The starting design is a 74-residue minibinder that lays a helix across its target and pairs a strand with one of the target's own. The target is a nucleotide-binding universal stress protein of the UspA family, from Halobacteria. None of these binders has been made or assayed, so structures and outcomes alike are predictions.

Target sequence: MAIVAAIDDSDRAATVLAEAQTLAADLDEELHAIHVLERSELVEVLEKDVEGQDLTDNYEVQQVGENLVDRALDNSDPEPNISVRVGDPGTEIAAYADDEEARYVVIGGRQRSPTGKALFGSVTQDVIFDSPAPVINVAIE

Starting binder sequence: GKLLSKKRAQERIQEAYQVMVDSGLNLLVIAQRKFGDNFELIFRILLSPRVKNVPKKLKKFDKEFEKLAKKYNQ

Co-folded model of the target and the binder:
Amino acid sequence: MAIVAAIDDSDRAATVLAEAQTLAADLDEELHAIHVLERSELVEVLEKDVEGQDLTDNYEVQQVGENLVDRALDNSDPEPNISVRVGDPGTEIAAYADDEEARYVVIGGRQRSPTGKALFGSVTQDVIFDSPAPVINVAIE
Amino acid sequence: GKLLSKKRAQERIQEAYQVMVDSGLNLLVIAQRKFGDNFELIFRILLSPRVKNVPKKLKKFDKEFEKLAKKYNQ
């Protein structure tokens, strides 16, 4: 089974990965990091339109995920299994969690807005409703 | 728990998250099961070593999670 950390290109990725690593170590499970590129972002990565292609193992696509993780991890941290998917984030994270038989999906939620109101993003809500595994929401400042 | 429409489930999740954040906790586990267009929600709070007490509101959510988890995992 796996602990699946869903990360994006934000300051939150480090916190999400850290909590997911702690959980994976405590449960003796493998850590997976998933990043989902929307198709609109894909044109920038590949500098061409590749509509309809399966890009799961594409070198440039995989490099997006590896660079994201490298920026988020300390050099002393173990590297997770890294996967990049293309599509709708909620759908692809849920599908990945199913494929890897995830025990938990870990995702970052915002702890407080400037007005003091705690908020979820739309991707986080989609993951909660679509994930086959329990979702751990990490409060992030 | 109760079966909720998606809208009510979203409201319940936001409430649980707000209570967690206001209590100084940082890990909220949410699971769901679909029944047509409705949802059954399960919440669990994972305590960090820095938090010694779970507020009463969060203890209620945690108990509901354990009840449904037992039913679901049999």

The binder's first strand forms backbone hydrogen bonds with target Val135 and Asn137. Its first helix sets Ile13 against target Phe120, Ile128 and Phe129, while binder Tyr17 bonds to the backbone of target Gly109 and Arg110. Each round alters the template, meaning the best binder so far.

What follows from isoleucine in place of Tyr17 and tyrosine in place of Gln18? The variant is expected to bind about as well, and the template stays. Ile17 gives up the hydrogen bonds to target Gly109 and Arg110 but touches Phe120 and Asn137, while Tyr18 trades target Ala118 for Arg112. New packing may offset the lost bonds.

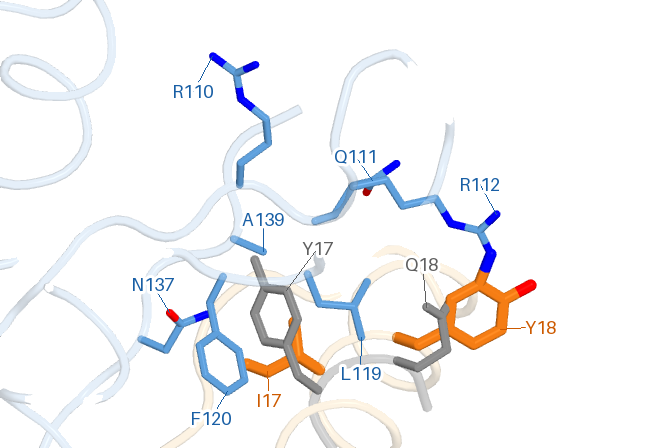
Isoleucine for Tyr17 and tyrosine for Gln18 near target Arg112, Phe120 and Asn137, with old side chains gray, new ones orange and target residues blue. The close-ups each come from a single predicted structure, whose polar contacts are dashed; the description keeps to bonds found in a majority of the models.

How does the binder fare with histidine in place of Ala31 and alanine in place of Gln32? It is expected to be a stronger binder and becomes the template. His31 keeps the contact with target Pro134. Ala32 loses glutamine's bonds to the backbone of target Phe129 and Ser131 but touches Ile128 as well as Phe129. That hydrophobic patch may prefer a nonpolar neighbor, though neither substitution can be credited alone.

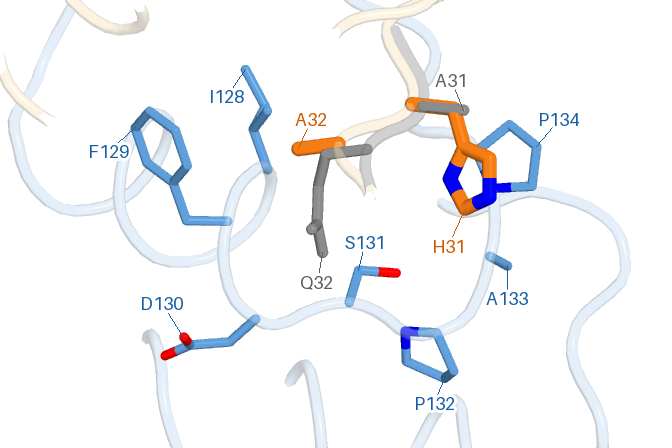
Histidine for Ala31 and alanine for Gln32, near target Ile128, Phe129 and Pro134.

What about methionine in place of Gln18 and leucine in place of His31? A far weaker binder is expected. Gln18 bonds to the backbone of target Ala118 and His31 touches target Pro134, but the variant cannot be placed reliably, so contacts offer no explanation.

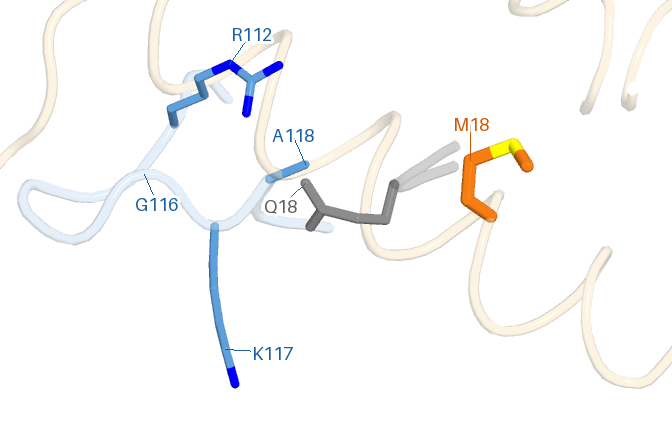
Methionine for Gln18, overlaid on the template's pose near target Arg112 and Ala118.

What if methionine in place of Gln18 comes with phenylalanine in place of Ile30? This pair is expected to give a weaker binder. Met18 cannot keep the hydrogen bond to target Ala118 and only grazes it. Phe30 retains isoleucine's contacts and adds target Asn137, which loses a bond to binder Leu28. Either lost polarity or added bulk could be responsible.

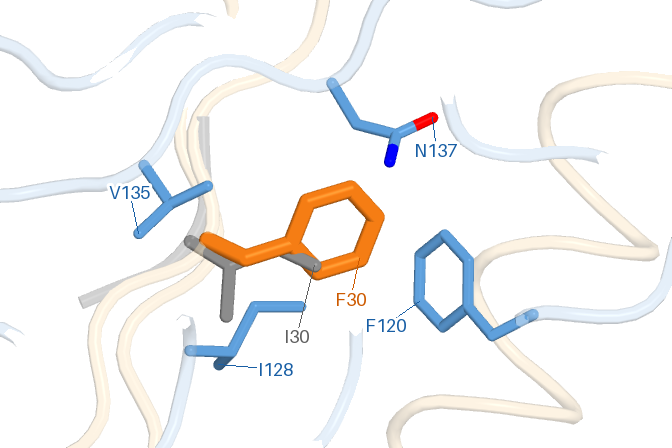
Phenylalanine for Ile30, among target Phe120, Ile128, Val135 and Asn137.

What does leucine in place of both Val29 and Ala32 do? The result is expected to be a stronger binder, and both substitutions carry forward. Leu29 adds target Pro134 to valine's contacts with Tyr104 and Ile136, while Leu32 keeps target Phe129 but leaves Ile128. The longer side chain at 29 plausibly covers more hydrophobic surface, although this round cannot separate the two.

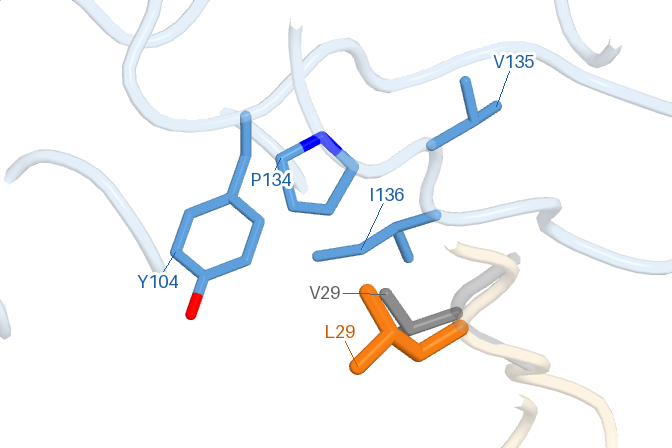
Leucine for Val29, beside target Tyr104, Pro134 and Ile136.

How does glutamate in place of Leu28 affect binding? The variant is expected to be a much weaker binder. Leu28 pairs its backbone with target Asn137, whereas glutamate leaves the binder without a dependable placement. A charge here may be costly to bury or may unsettle the strand.

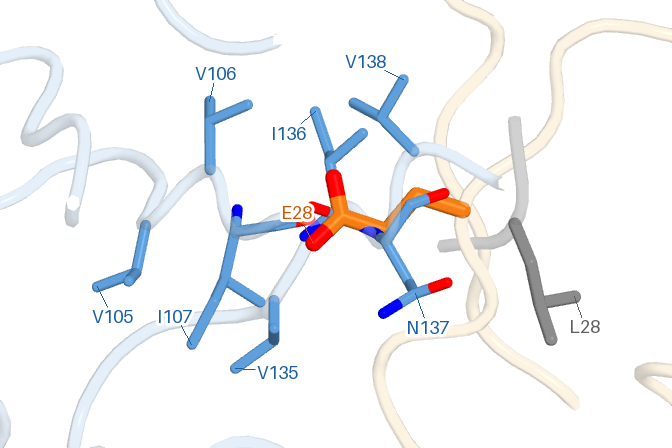
Glutamate for Leu28, overlaid on the template's pose near target Ile136 and Asn137.

What comes of leucine in place of Asn26 and methionine in place of Leu29? A weaker binder is expected. Leu26 keeps the backbone bond to target Ala139 but no longer nestles against it. Met29 touches the same residues as leucine, so the visible loss is at 26, though either substitution could matter.

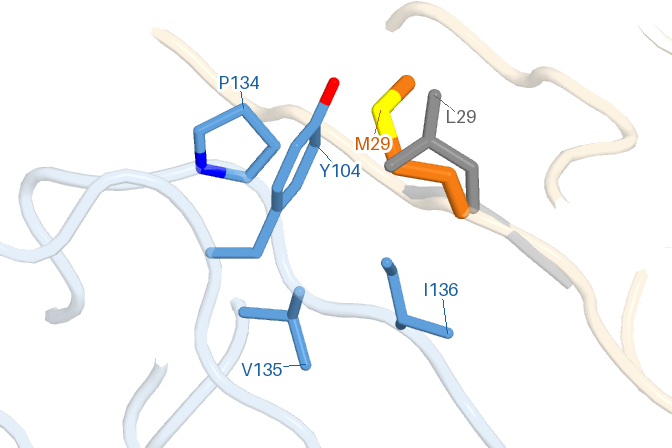
Methionine for Leu29, beside target Tyr104, Pro134 and Ile136.

And methionine in place of Asn26, on its own? This too is expected to be a weaker binder. Again the backbone bond to target Ala139 survives while the packing goes, and binder Tyr17 loses its bond to target Gly109. This loop position seems to suit a short polar side chain better than a hydrophobic one.

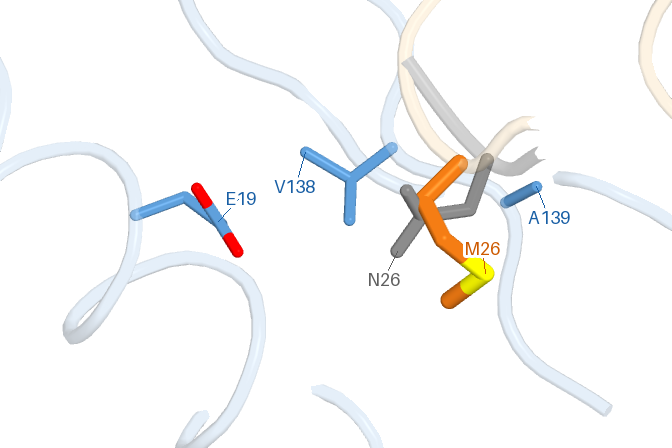
Methionine for Asn26, near target Glu19, Val138 and Ala139.

What happens with tryptophan in place of Val21 and isoleucine in place of Leu29? The design is expected to be a weaker binder. Trp21 keeps target Gln111 but exchanges Arg112 and Ala118 for Leu119. Ile29, branched nearer the backbone, holds target Ile136 but loses Tyr104 and Pro134. Both changes of shape may contribute.

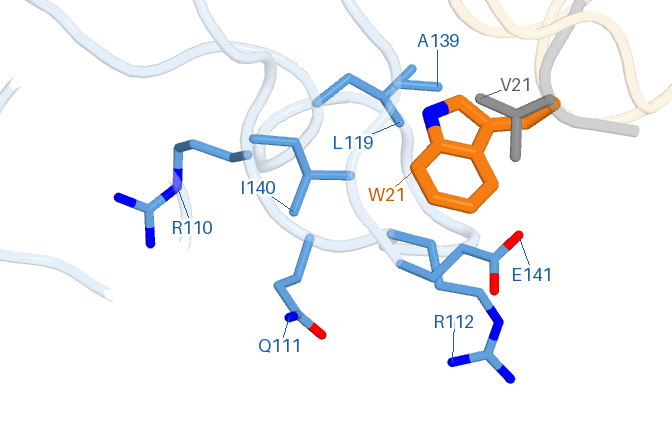
Tryptophan for Val21, near target Gln111, Arg112 and Leu119.

What is the effect of isoleucine in place of Met20 and proline in place of Ser48? The expectation is a far weaker binder. Met20 only brushes target Ala139, as Ser48 does target Glu19, and neither replacement makes a lasting contact. Such small losses do not explain the drop, and altered backbone preferences within the binder are one possibility.

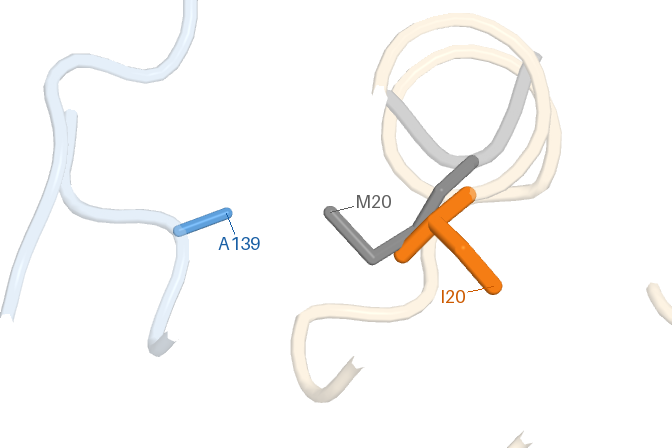
Isoleucine for Met20, near target Ala139.

How does methionine in place of Leu32 compare? It is expected to make a far stronger binder, which becomes the template. Both side chains lie against target Phe129, but flexible, sulfur-bearing methionine may fit the aromatic ring better. Elsewhere, binder Gln10 and Asn26 gain hydrogen bonds to target Gln125 and Glu19, respectively, and binder Leu27 reaches target Ile136.

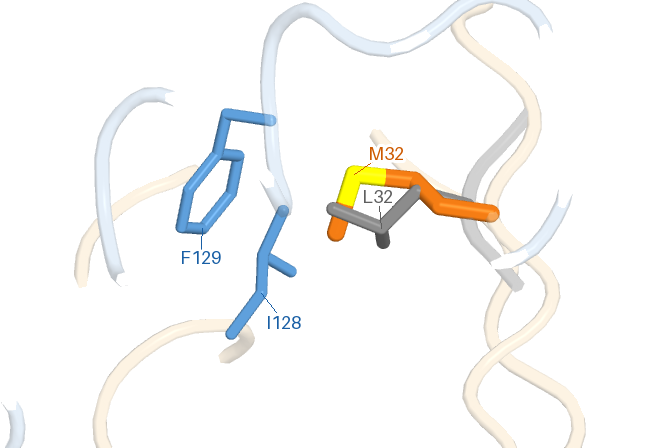
Methionine for Leu32, beside target Ile128 and Phe129.

What results from leucine in place of Gln14 and glutamine in place of Ser48? A much weaker binder is expected. Leu14 forfeits the hydrogen bond to the backbone of target Ala118 and only skims Leu119. Gln48 loses the bond that serine now makes to target Glu19, and binder Tyr17 sheds packing too. The cost may be shared among these losses.

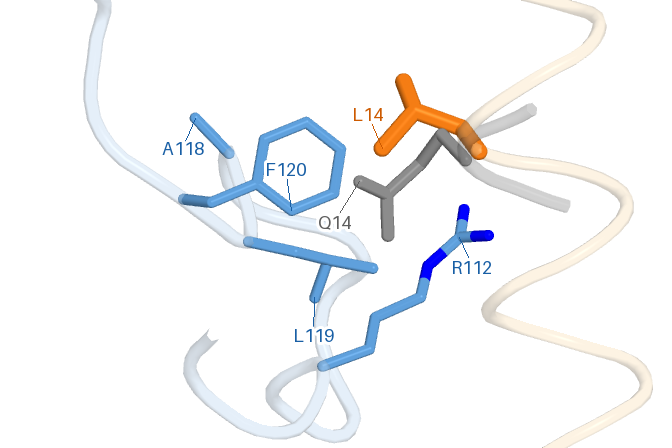
Leucine for Gln14, near target Ala118, Leu119 and Phe120.

Where do tryptophan in place of Ile30 and isoleucine in place of Leu46 lead? The variant is expected to be a weaker binder. Trp30 keeps isoleucine's contacts, adding packing with target Val135 and a hydrogen bond to Asn137, while Ile46 loses hold of target Ile136. That loss, or strain from the large ring, may outweigh the gains.

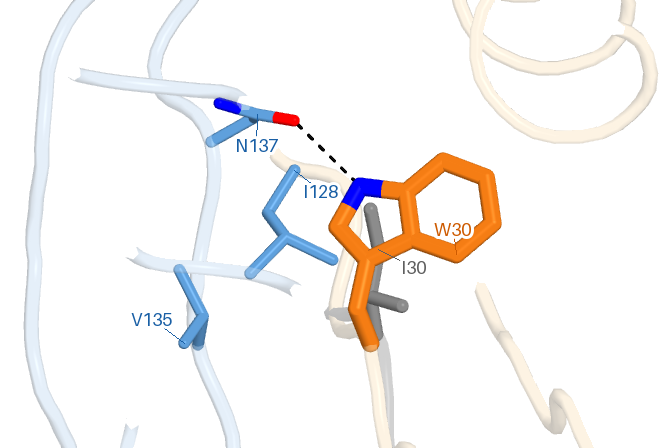
Tryptophan for Ile30, among target Ile128, Val135 and Asn137.

What does valine in place of Leu29 do by itself? It is expected to yield a far weaker binder. Valine retains target Ile136 but falls short of Tyr104 and Pro134, and binder Gln10 and Tyr17 lose bonds to target Gln125 and Gly109. This round isolates position 29 and suggests that leucine's reach matters.

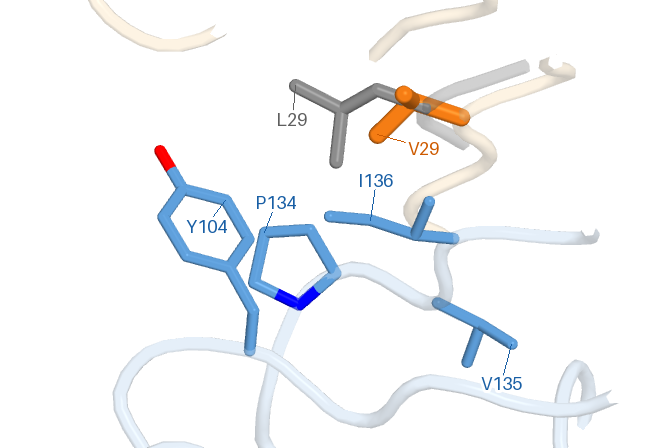
Valine for Leu29, beside target Tyr104, Pro134 and Ile136.

How about aspartate in place of Phe39 and alanine in place of Ser48? This design is expected to be a much weaker binder. Asp39 abandons the aromatic contact with target Phe129, which also parts from binder Gln10 and Ile13. Ala48 has no hydroxyl to bond with target Glu19. Damage at either site could account for the result.

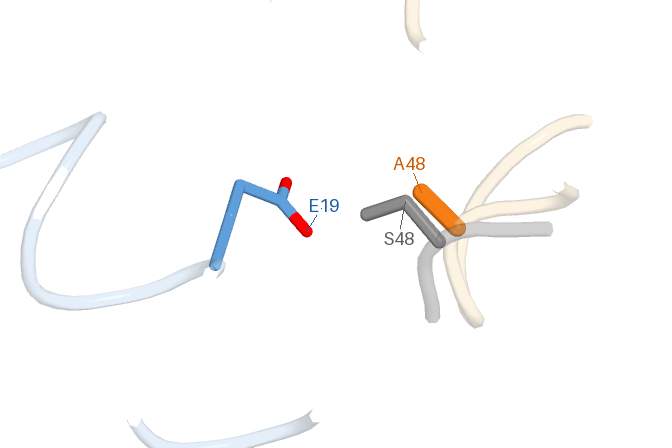
Alanine for Ser48, near target Glu19.

What happens with alanine in place of His31 and glutamine in place of Met32? A far weaker binder is expected. Ala31 still touches target Pro134, and Gln32 stays against target Phe129 while regaining bonds to the backbone there and at Ser131. Those bonds may not repay the cost of burying a polar group, though losing histidine could also count.

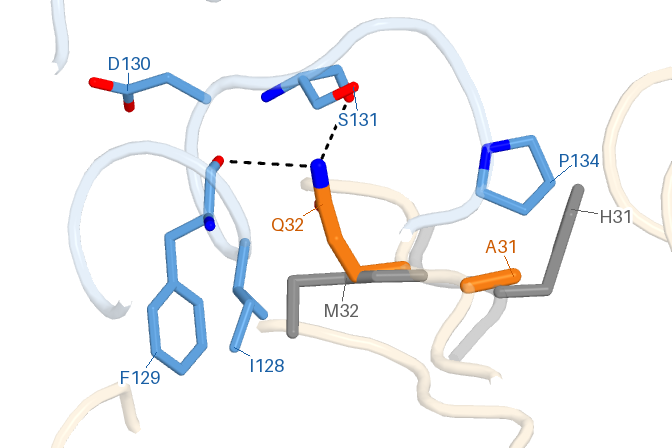
Alanine for His31 and glutamine for Met32, near target Phe129, Ser131 and Pro134.

The best design overall comes from the eleventh round, with leucine in place of Val29, histidine in place of Ala31 and methionine in place of Gln32. It is expected to be a far stronger binder than the starting design, and its interface is modelled with confidence.

Final binder sequence: GKLLSKKRAQERIQEAYQVMVDSGLNLLLIHMRKFGDNFELIFRILLSPRVKNVPKKLKKFDKEFEKLAKKYNQ

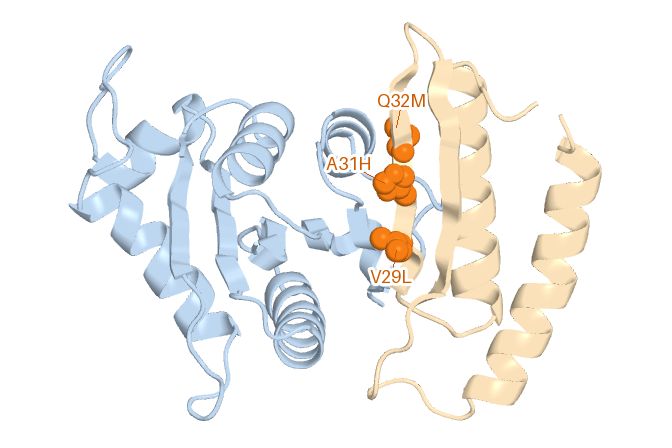
The final complex, with the target pale blue, the binder pale orange and the side chains that differ from the start as orange spheres.

The predictions favor a binder strand that pairs with target Val135 and Asn137 and carries well-fitted nonpolar side chains: leucine at 28, leucine at 29 to span target Tyr104, Pro134 and Ile136, isoleucine at 30, and methionine at 32 against target Phe129. Binder Ile13 and Phe39 help enclose that same ring. His31 rests on target Pro134, though its own contribution is never isolated.

Around this core, the favored design keeps polar side chains, with binder Gln14 bonding to target Ala118, and binder Asn26 and Ser48 to target Glu19. Binder positions 17 and 18 appear to allow some variation. The predictions argue most directly against glutamate at 28, valine at 29 and methionine at 26. Paired substitutions also caution against large rings at 21 or 30, aspartate at 39 and replacing Ser48.